Scientist: The target is a nuclease from Pseudooceanicola: MRLIPLIMCLLVTPVVAEDKVHRLAITGDTLIVDNTTIRLKDTECPPFTTDEGRAAKLLVTAMLRAPLVECAYVDGPDGNVGDCIYRTTKLAQRARSMVDELRKRNLCQPRTSL

The starting antibody Fv is: VH: DVQLQESGPSLVKPSQTLSLTCSVTGDSIAYDFSSWIRKFPGNRLEYMGFVFIMGLRGYNPSLKSRISITRDTSKNQYYLDLNSVTTEDTATYYCANRSSGYWGQGTLVTVSA VL: DIVLTQSPATLSVTPGNSVSLSCRASQSVSKYLHWYQQKSHESPRLLIKYASQSVSGIPSRFSGSGSGTDFTLSINSVETEDFGMYFCQQSWVSPKTFGGGTKLEIK

Predicted structure:
Amino acid sequence: MRLIPLIMCLLVTPVVAEDKVHRLAITGDTLIVDNTTIRLKDTECPPFTTDEGRAAKLLVTAMLRAPLVECAYVDGPDGNVGDCIYRTTKLAQRARSMVDELRKRNLCQPRTSL
Amino acid sequence: DVQLQESGPSLVKPSQTLSLTCSVTGDSIAYDFSSWIRKFPGNRLEYMGFVFIMGLRGYNPSLKSRISITRDTSKNQYYLDLNSVTTEDTATYYCANRSSGYWGQGTLVTVSA
Amino acid sequence: DIVLTQSPATLSVTPGNSVSLSCRASQSVSKYLHWYQQKSHESPRLLIKYASQSVSGIPSRFSGSGSGTDFTLSINSVETEDFGMYFCQQSWVSPKTFGGGTKLEIK
Repeated sequence: MRLIPLIMCLLVTPVVAEDKVHRLAITGDTLIVDNTTIRLKDTECPPFTTDEGRAAKLLVTAMLRAPLVECAYVDGPDGNVGDCIYRTTKLAQRARSMVDELRKRNLCQPRTSL
Repeated sequence: DVQLQESGPSLVKPSQTLSLTCSVTGDSIAYDFSSWIRKFPGNRLEYMGFVFIMGLRGYNPSLKSRISITRDTSKNQYYLDLNSVTTEDTATYYCANRSSGYWGQGTLVTVSA
Repeated sequence: DIVLTQSPATLSVTPGNSVSLSCRASQSVSKYLHWYQQKSHESPRLLIKYASQSVSGIPSRFSGSGSGTDFTLSINSVETEDFGMYFCQQSWVSPKTFGGGTKLEIK
């Protein structure tokens, strides 16, 4: 669990601090969660100067603002690579993959199809 | 199959607002760019702009504050408003979805007094 | 704005022969160059995306190449249904822009 847990034992303990998890989209395929840079797996988004690149960054920014966000990644030669899931509300039963949401909107290319 | 259909007036007087509707069937507009493109007499194409999720939109600077593109995902429709038209806005107007490369059939709008 | 210059303006060809259409950008558009076909009284349709990627439902006789500023659409063994207008379009820099078109006509 990468979010500050409500148990308060694993990270900074104040309940108020839990609401201040810092999440930022650098680009559509690169994001920062709690000072960790994560590159989305199998995803290559256009640069920010394009309409599609701006849309991808905005979409990831919106997904990072969801009430529940959990990321999983592995450290490799090109840094941390992985995915994040989110729920649109705390009561939503379905988690959604950020990689999948970008793919559905055809904003970014699969990296493995080079 | 995705289908797009433009609708609206075919004749507009100068200084008025041109308002068009794009009706989309076969897919949801919620997940794609909703774009307007126009073709002038003489086959010159101009990308007018788009609307996407969360109010994201981009307009051709040549149209500046005259253009507004909006959408209603519950009706699966999106709209073009072009203010203060002149005879130079006479063109065939297309709505287009970005991902699949589908365009509507186009609607000719003539601006004349 | 990025200007796309298409040449030739008109290309006459006998069916069965192969042709190449040129699109030249005023500055680099990387691979963000797409090709559209518009036949008389029809809406445009996408033929090639990202310079060279195929599009589902488009005959394999259509292919694209190039990157940066110089791009080519090739039609191998032109068929009578291929006559019409061809436009290139860039999506690298906003606003998106189109070329002036090449008319492909029967010789």

Where do they meet?

Colleague: On a mostly helical surface with flanking loops. Acidic Asp51 and Glu52 lie beside a hydrophobic stretch around Ala55, Leu58 and Leu59, and the site extends to basic Arg105. Antibody residues carry HC or LC, for heavy or light chain, and unlabelled residues are the target's. Numbering is sequential along each chain. All structures and outcomes here are computed, with no affinity measured.

Scientist: What happens with HC Phe52Asn and LC Ser94Lys?

Colleague: Predicted affinity falls sharply. In the parent sequence, meaning the best design so far, HC Phe52 rests against Ala55 and LC Ser94 hydrogen-bonds to Asp51. The mutant cannot be placed reliably, so its contacts are unknown, and either mutation could be responsible.

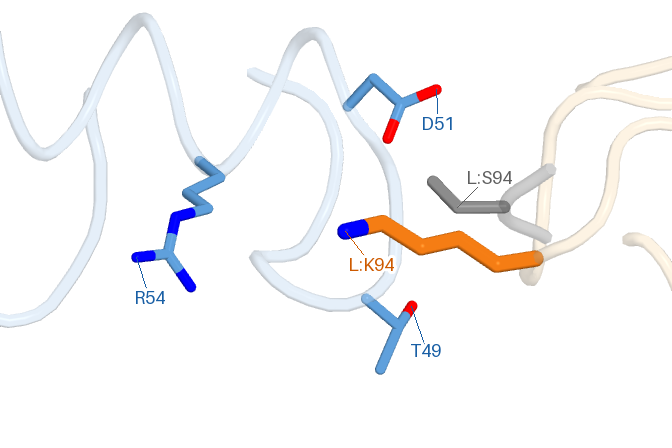
LC Ser94Lys near Thr49, Asp51 and Arg54, with the old side chain gray, the new one orange and target residues blue. Only one of the repeated predictions is pictured each time, with dashes for its possible hydrogen bonds; the discussion ignores those that don't recur across predictions.

Scientist: And LC Trp92Thr with LC Lys96His?

Colleague: They are predicted to impair binding severely. LC Trp92 covers Pro47, and LC Lys96 forms salt bridges with Asp51 and Glu52. The mutant's placement is again uncertain, but threonine offers less surface and histidine is mostly uncharged, so both losses may matter.

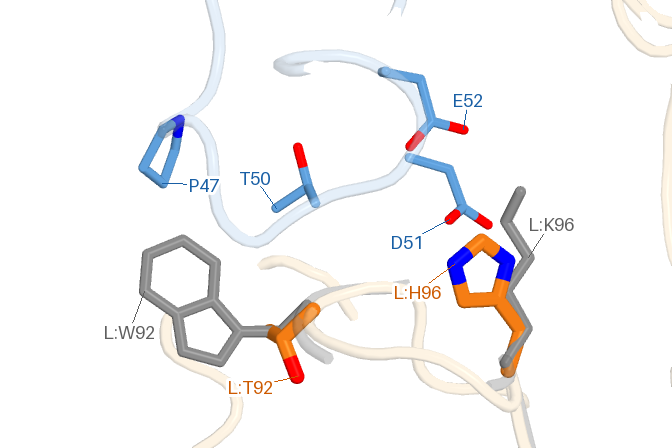
LC Trp92Thr and Lys96His, overlaid on the earlier pose, with Pro47, Thr50, Asp51 and Glu52.

Scientist: What about HC Leu56Met with HC Ser99Ala?

Colleague: This pair is expected to enhance affinity and enters the parent sequence. In CDR-H2, methionine keeps leucine's contacts with Ala55 and Leu58 and also reaches Arg54. HC 99 only grazes Arg105 and Asn106 either way. The longer, flexible methionine is a plausible cause, though it is not tested alone.

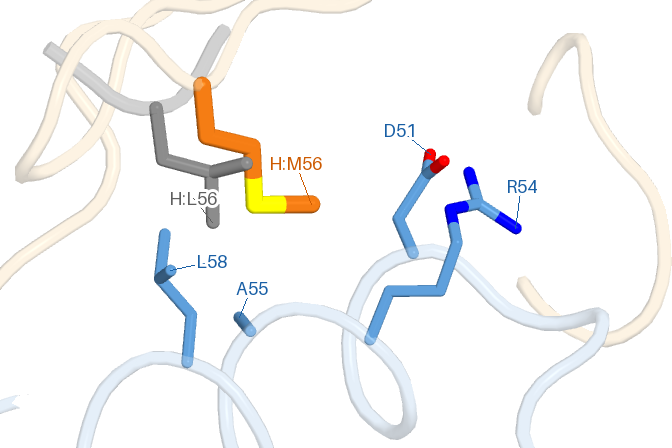
HC Leu56Met with Asp51, Arg54, Ala55 and Leu58.

Scientist: How do HC Phe50Tyr and HC Ile53Leu fare?

Colleague: Predicted affinity holds about level, so neither is kept. The new hydroxyl hydrogen-bonds to Asp51, but LC Lys96 loses its salt bridge there. HC 53 leaves Leu59 and just brushes Leu58, while HC Asp27 gains a salt bridge to Arg105. Gains and losses may cancel.

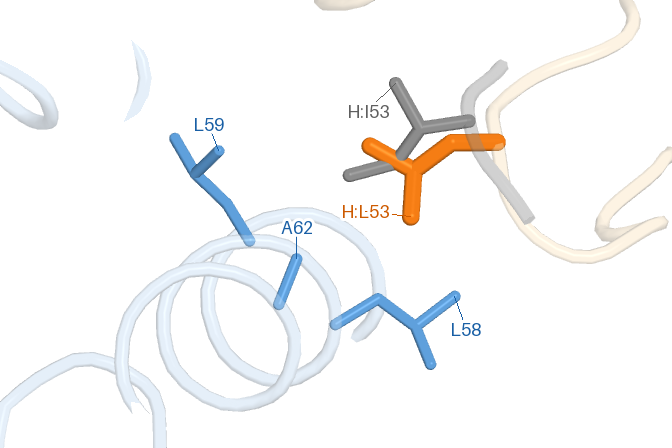
HC Ile53Leu with Leu58, Leu59 and Ala62.

Scientist: And HC Ile53Met alone?

Colleague: No real change in affinity is expected, and isoleucine stays. Both side chains lie against Leu59, suggesting that this spot accepts different hydrophobic shapes.

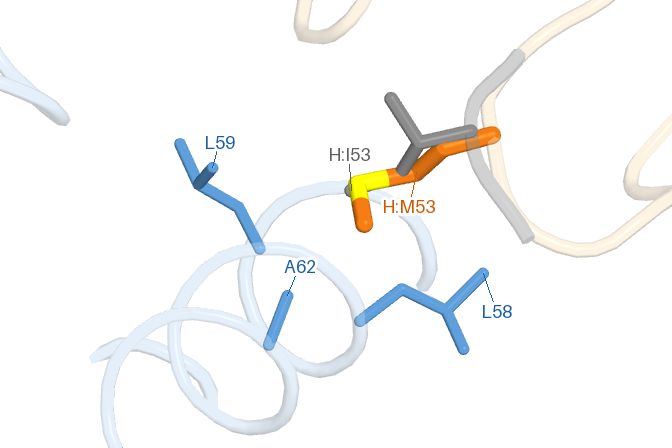
HC Ile53Met with Leu58, Leu59 and Ala62.

Scientist: What does LC Ser94Gln do?

Colleague: It is predicted to impair binding. Glutamine keeps the hydrogen bond to Asp51 and adds packing there, while LC Tyr50 gains a bond to the Asn106 backbone. These contacts don't explain the decline; perhaps a small side chain fits this CDR-L3 position better.

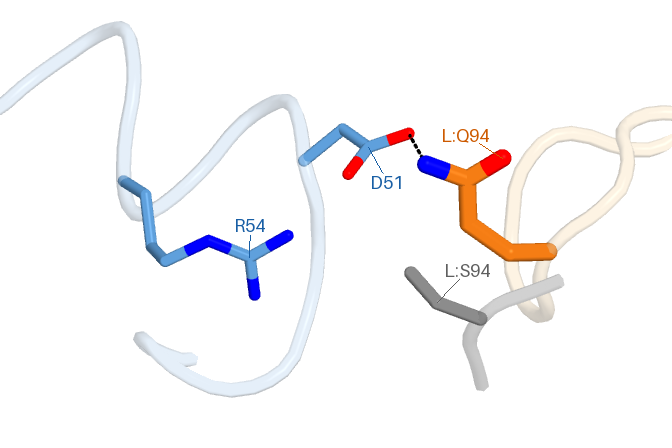
LC Ser94Gln with Asp51 and Arg54.

Scientist: What about HC Tyr31His with HC Phe33Asn?

Colleague: Predicted affinity falls. Tyrosine lies against Arg105, which histidine hardly reaches. Phenylalanine spans Asp51, Glu52 and Ala55, whereas asparagine makes no lasting contact. Smaller polar residues probably leave CDR-H1 covering too little surface.

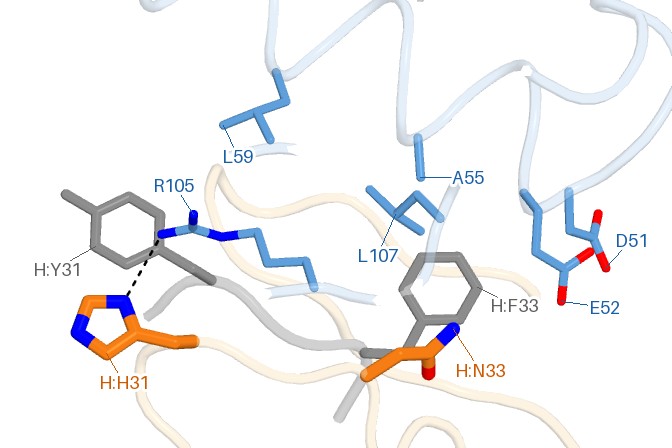
HC Tyr31His and Phe33Asn with Asp51, Glu52, Ala55 and Arg105.

Scientist: And LC Tyr32Gly with LC Tyr50Phe?

Colleague: Together they are expected to reduce affinity. Glycine gives up the ring against Pro46 and makes a backbone hydrogen bond to Gln109. LC 50 spreads from Gln109 onto Asn106, Cys108 and Pro110. However, HC Phe33 leaves Asp51 and Glu52, and LC Lys96 loses its bridge to Asp51. The new loop contacts apparently cannot compensate.

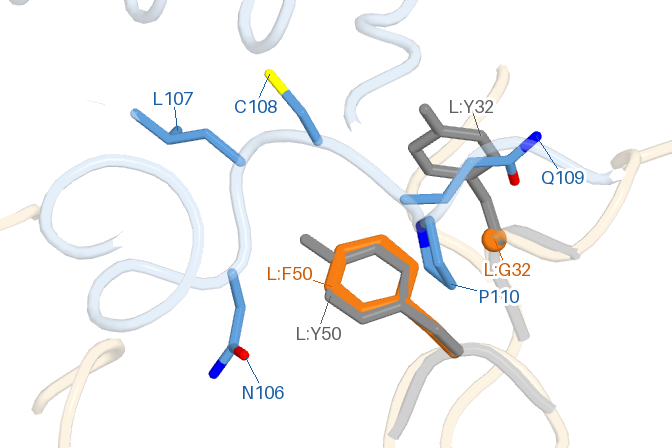
LC Tyr32Gly and Tyr50Phe with Asn106, Cys108, Gln109 and Pro110, the old binder overlaid on the new pose.

Scientist: How about LC Tyr32Arg alone?

Colleague: Predicted affinity falls, and the parent sequence stands. Arginine still touches Pro46, so the contacts give no clear reason. Aromatic rings stack well on proline, an advantage both arginine and glycine would forfeit.

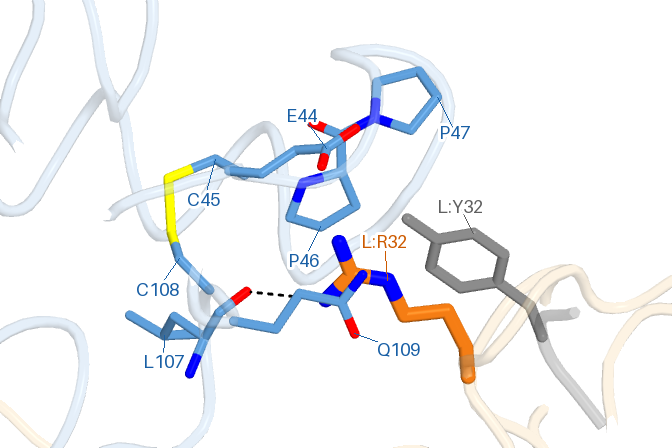
LC Tyr32Arg with Glu44, Pro46, Pro47 and Gln109.

Scientist: What comes of HC Ile53Leu with HC Arg98Tyr?

Colleague: Predicted affinity rises, and both are carried forward. Leucine keeps the Leu59 contact. In CDR-H3, arginine's hydrogen bonds to the Arg105 and Asn106 backbone give way to a tyrosine that hydrogen-bonds to Glu52 and lies against it and Asn106. HC Asp27 also pairs with Arg105, and HC Tyr31 and Phe33 reach Leu59 and Leu107, respectively. Broader coverage may explain the gain, but neither mutation is isolated.

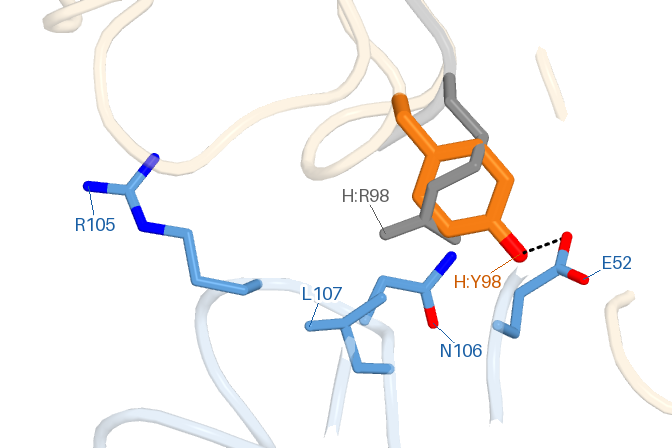
HC Arg98Tyr with Glu52, Arg105, Asn106 and Leu107.

Scientist: And HC Tyr31Phe with HC Tyr98Arg?

Colleague: This mutant is predicted to impair binding and is set aside. Phenylalanine keeps tyrosine's contacts with Leu59 and Arg105. Arginine trades the Glu52 hydrogen bond for bonds to the Arg105 and Asn106 backbone. Meanwhile HC Leu53 slips from Leu59 to Leu58, HC Met54 leaves Thr61 and LC Tyr32 leaves Pro47, so looser packing may contribute.

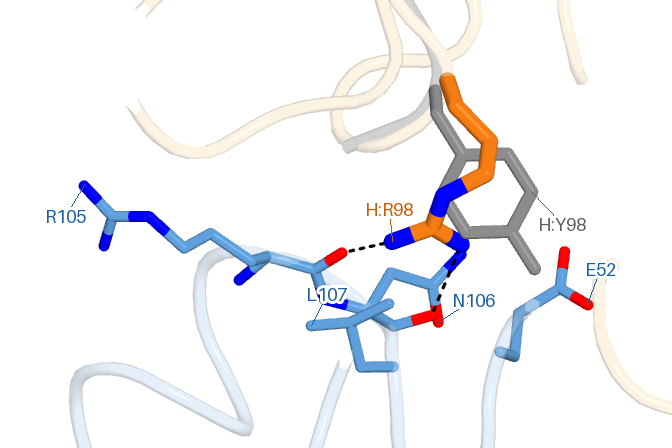
HC Tyr98Arg with Glu52, Arg105, Asn106 and Leu107.

Scientist: What if HC Tyr31Phe comes with HC Gly101Leu?

Colleague: That is predicted to improve binding, and the mutant becomes the parent sequence. HC Phe31 adds Met63 and Glu101 to its Leu59 and Arg105 contacts. Leucine settles against Asn106, where glycine had no stable contact. HC Asp27 gains a salt bridge to Lys104, and HC Asp32 one to Arg105, although HC Phe33 and Tyr98 let go of Glu52. The grip seems to shift toward the basic patch.

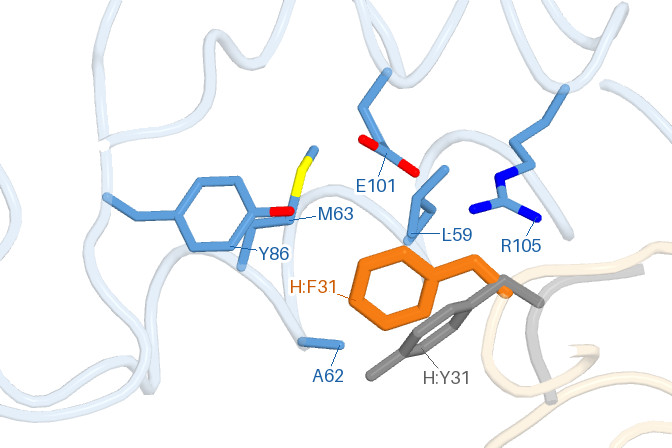
HC Tyr31Phe with Leu59, Met63, Glu101 and Arg105.

Scientist: How do HC Asp27Leu and LC Trp92Ser fare?

Colleague: They are expected to reduce affinity. Leucine loses the salt bridges to Lys104 and Arg105, and serine only skims Thr49 and Thr50, where tryptophan covers Pro47 and Thr50. HC Phe31 also loses much of its packing. Lost charge pairing and lost aromatic surface could each contribute.

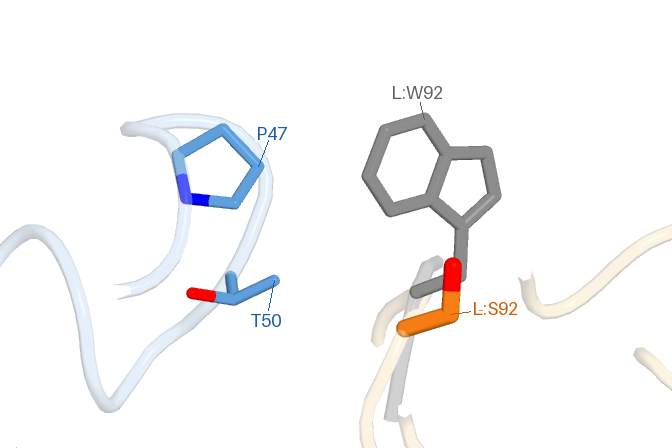
LC Trp92Ser with Pro47 and Thr50.

Scientist: And HC Tyr98Arg by itself?

Colleague: Predicted affinity rises, so arginine is kept. Both residues lie against Lys104 and Arg105 and make a backbone hydrogen bond to Asn106. Arginine loses a hydrogen bond to Arg105 and brings like charges together, so the contacts don't account for the gain. Yet this mutant differs from the earlier HC Tyr31Phe and Tyr98Arg mutant only by HC Leu101, which points to that leucine helping in this setting.

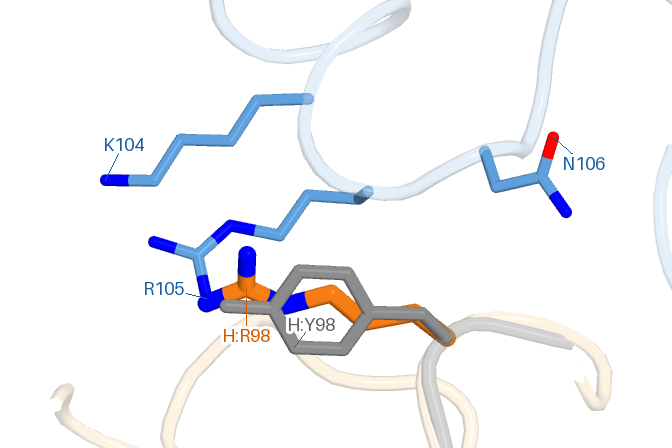
HC Tyr98Arg with Lys104, Arg105 and Asn106.

Scientist: What does HC Asp27Trp do?

Colleague: Predicted affinity falls steeply, and aspartate stays. Tryptophan scarcely meets Arg105, and both of aspartate's salt bridges vanish. HC Asp32 loses its bridge to Arg105 too, and HC Ser28 its backbone hydrogen bond there. Together with the leucine mutant, this suggests that hydrophobic bulk cannot replace negative charge here.

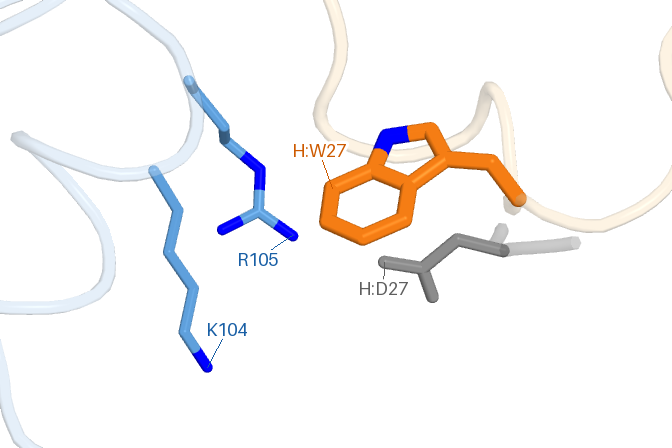
HC Asp27Trp with Lys104 and Arg105.

Scientist: Which design is best overall?

Colleague: The one carrying HC Tyr31Phe, Ile53Leu, Leu56Met, Ser99Ala and Gly101Leu, with HC Arg98 restored and the LC unchanged. Its predicted affinity is far above that of the starting design, and its interface is modelled with confidence.

Its sequence is: VH: DVQLQESGPSLVKPSQTLSLTCSVTGDSIAFDFSSWIRKFPGNRLEYMGFVFLMGMRGYNPSLKSRISITRDTSKNQYYLDLNSVTTEDTATYYCANRASLYWGQGTLVTVSA VL: DIVLTQSPATLSVTPGNSVSLSCRASQSVSKYLHWYQQKSHESPRLLIKYASQSVSGIPSRFSGSGSGTDFTLSINSVETEDFGMYFCQQSWVSPKTFGGGTKLEIK

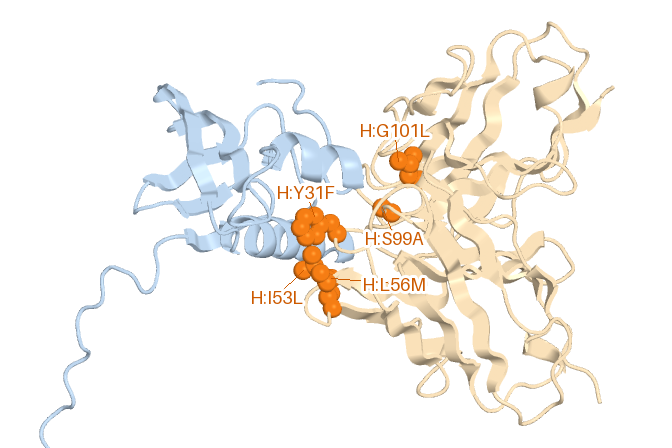
The final complex, with the target pale blue, the binder pale orange and side chains that differ from the start as orange spheres.

Scientist: So what does this target want from a binder?

Colleague: The predictions favor hydrophobic packing flanked by complementary charges. Phenylalanines at HC 31, 33 and 52, with leucine or methionine at HC 53, 54 and 56, cover the helix from Ala55 to Ala62. Aspartates at HC 27 and 32 face the basic patch of Lys104 and Arg105, while LC Lys96 and a small LC Ser94 meet the acidic patch of Asp51 and Glu52. Aromatics at LC 32 and 92 cover Pro46 and Pro47. HC Leu101 rests on Asn106, and in its company arginine is preferred to tyrosine at HC 98.

They disfavor removing the charge at HC 27, lengthening LC 94 or replacing LC Tyr32 with arginine. Shrinking the contacting aromatics or losing LC Lys96 also looks costly, though that evidence comes only from paired mutations.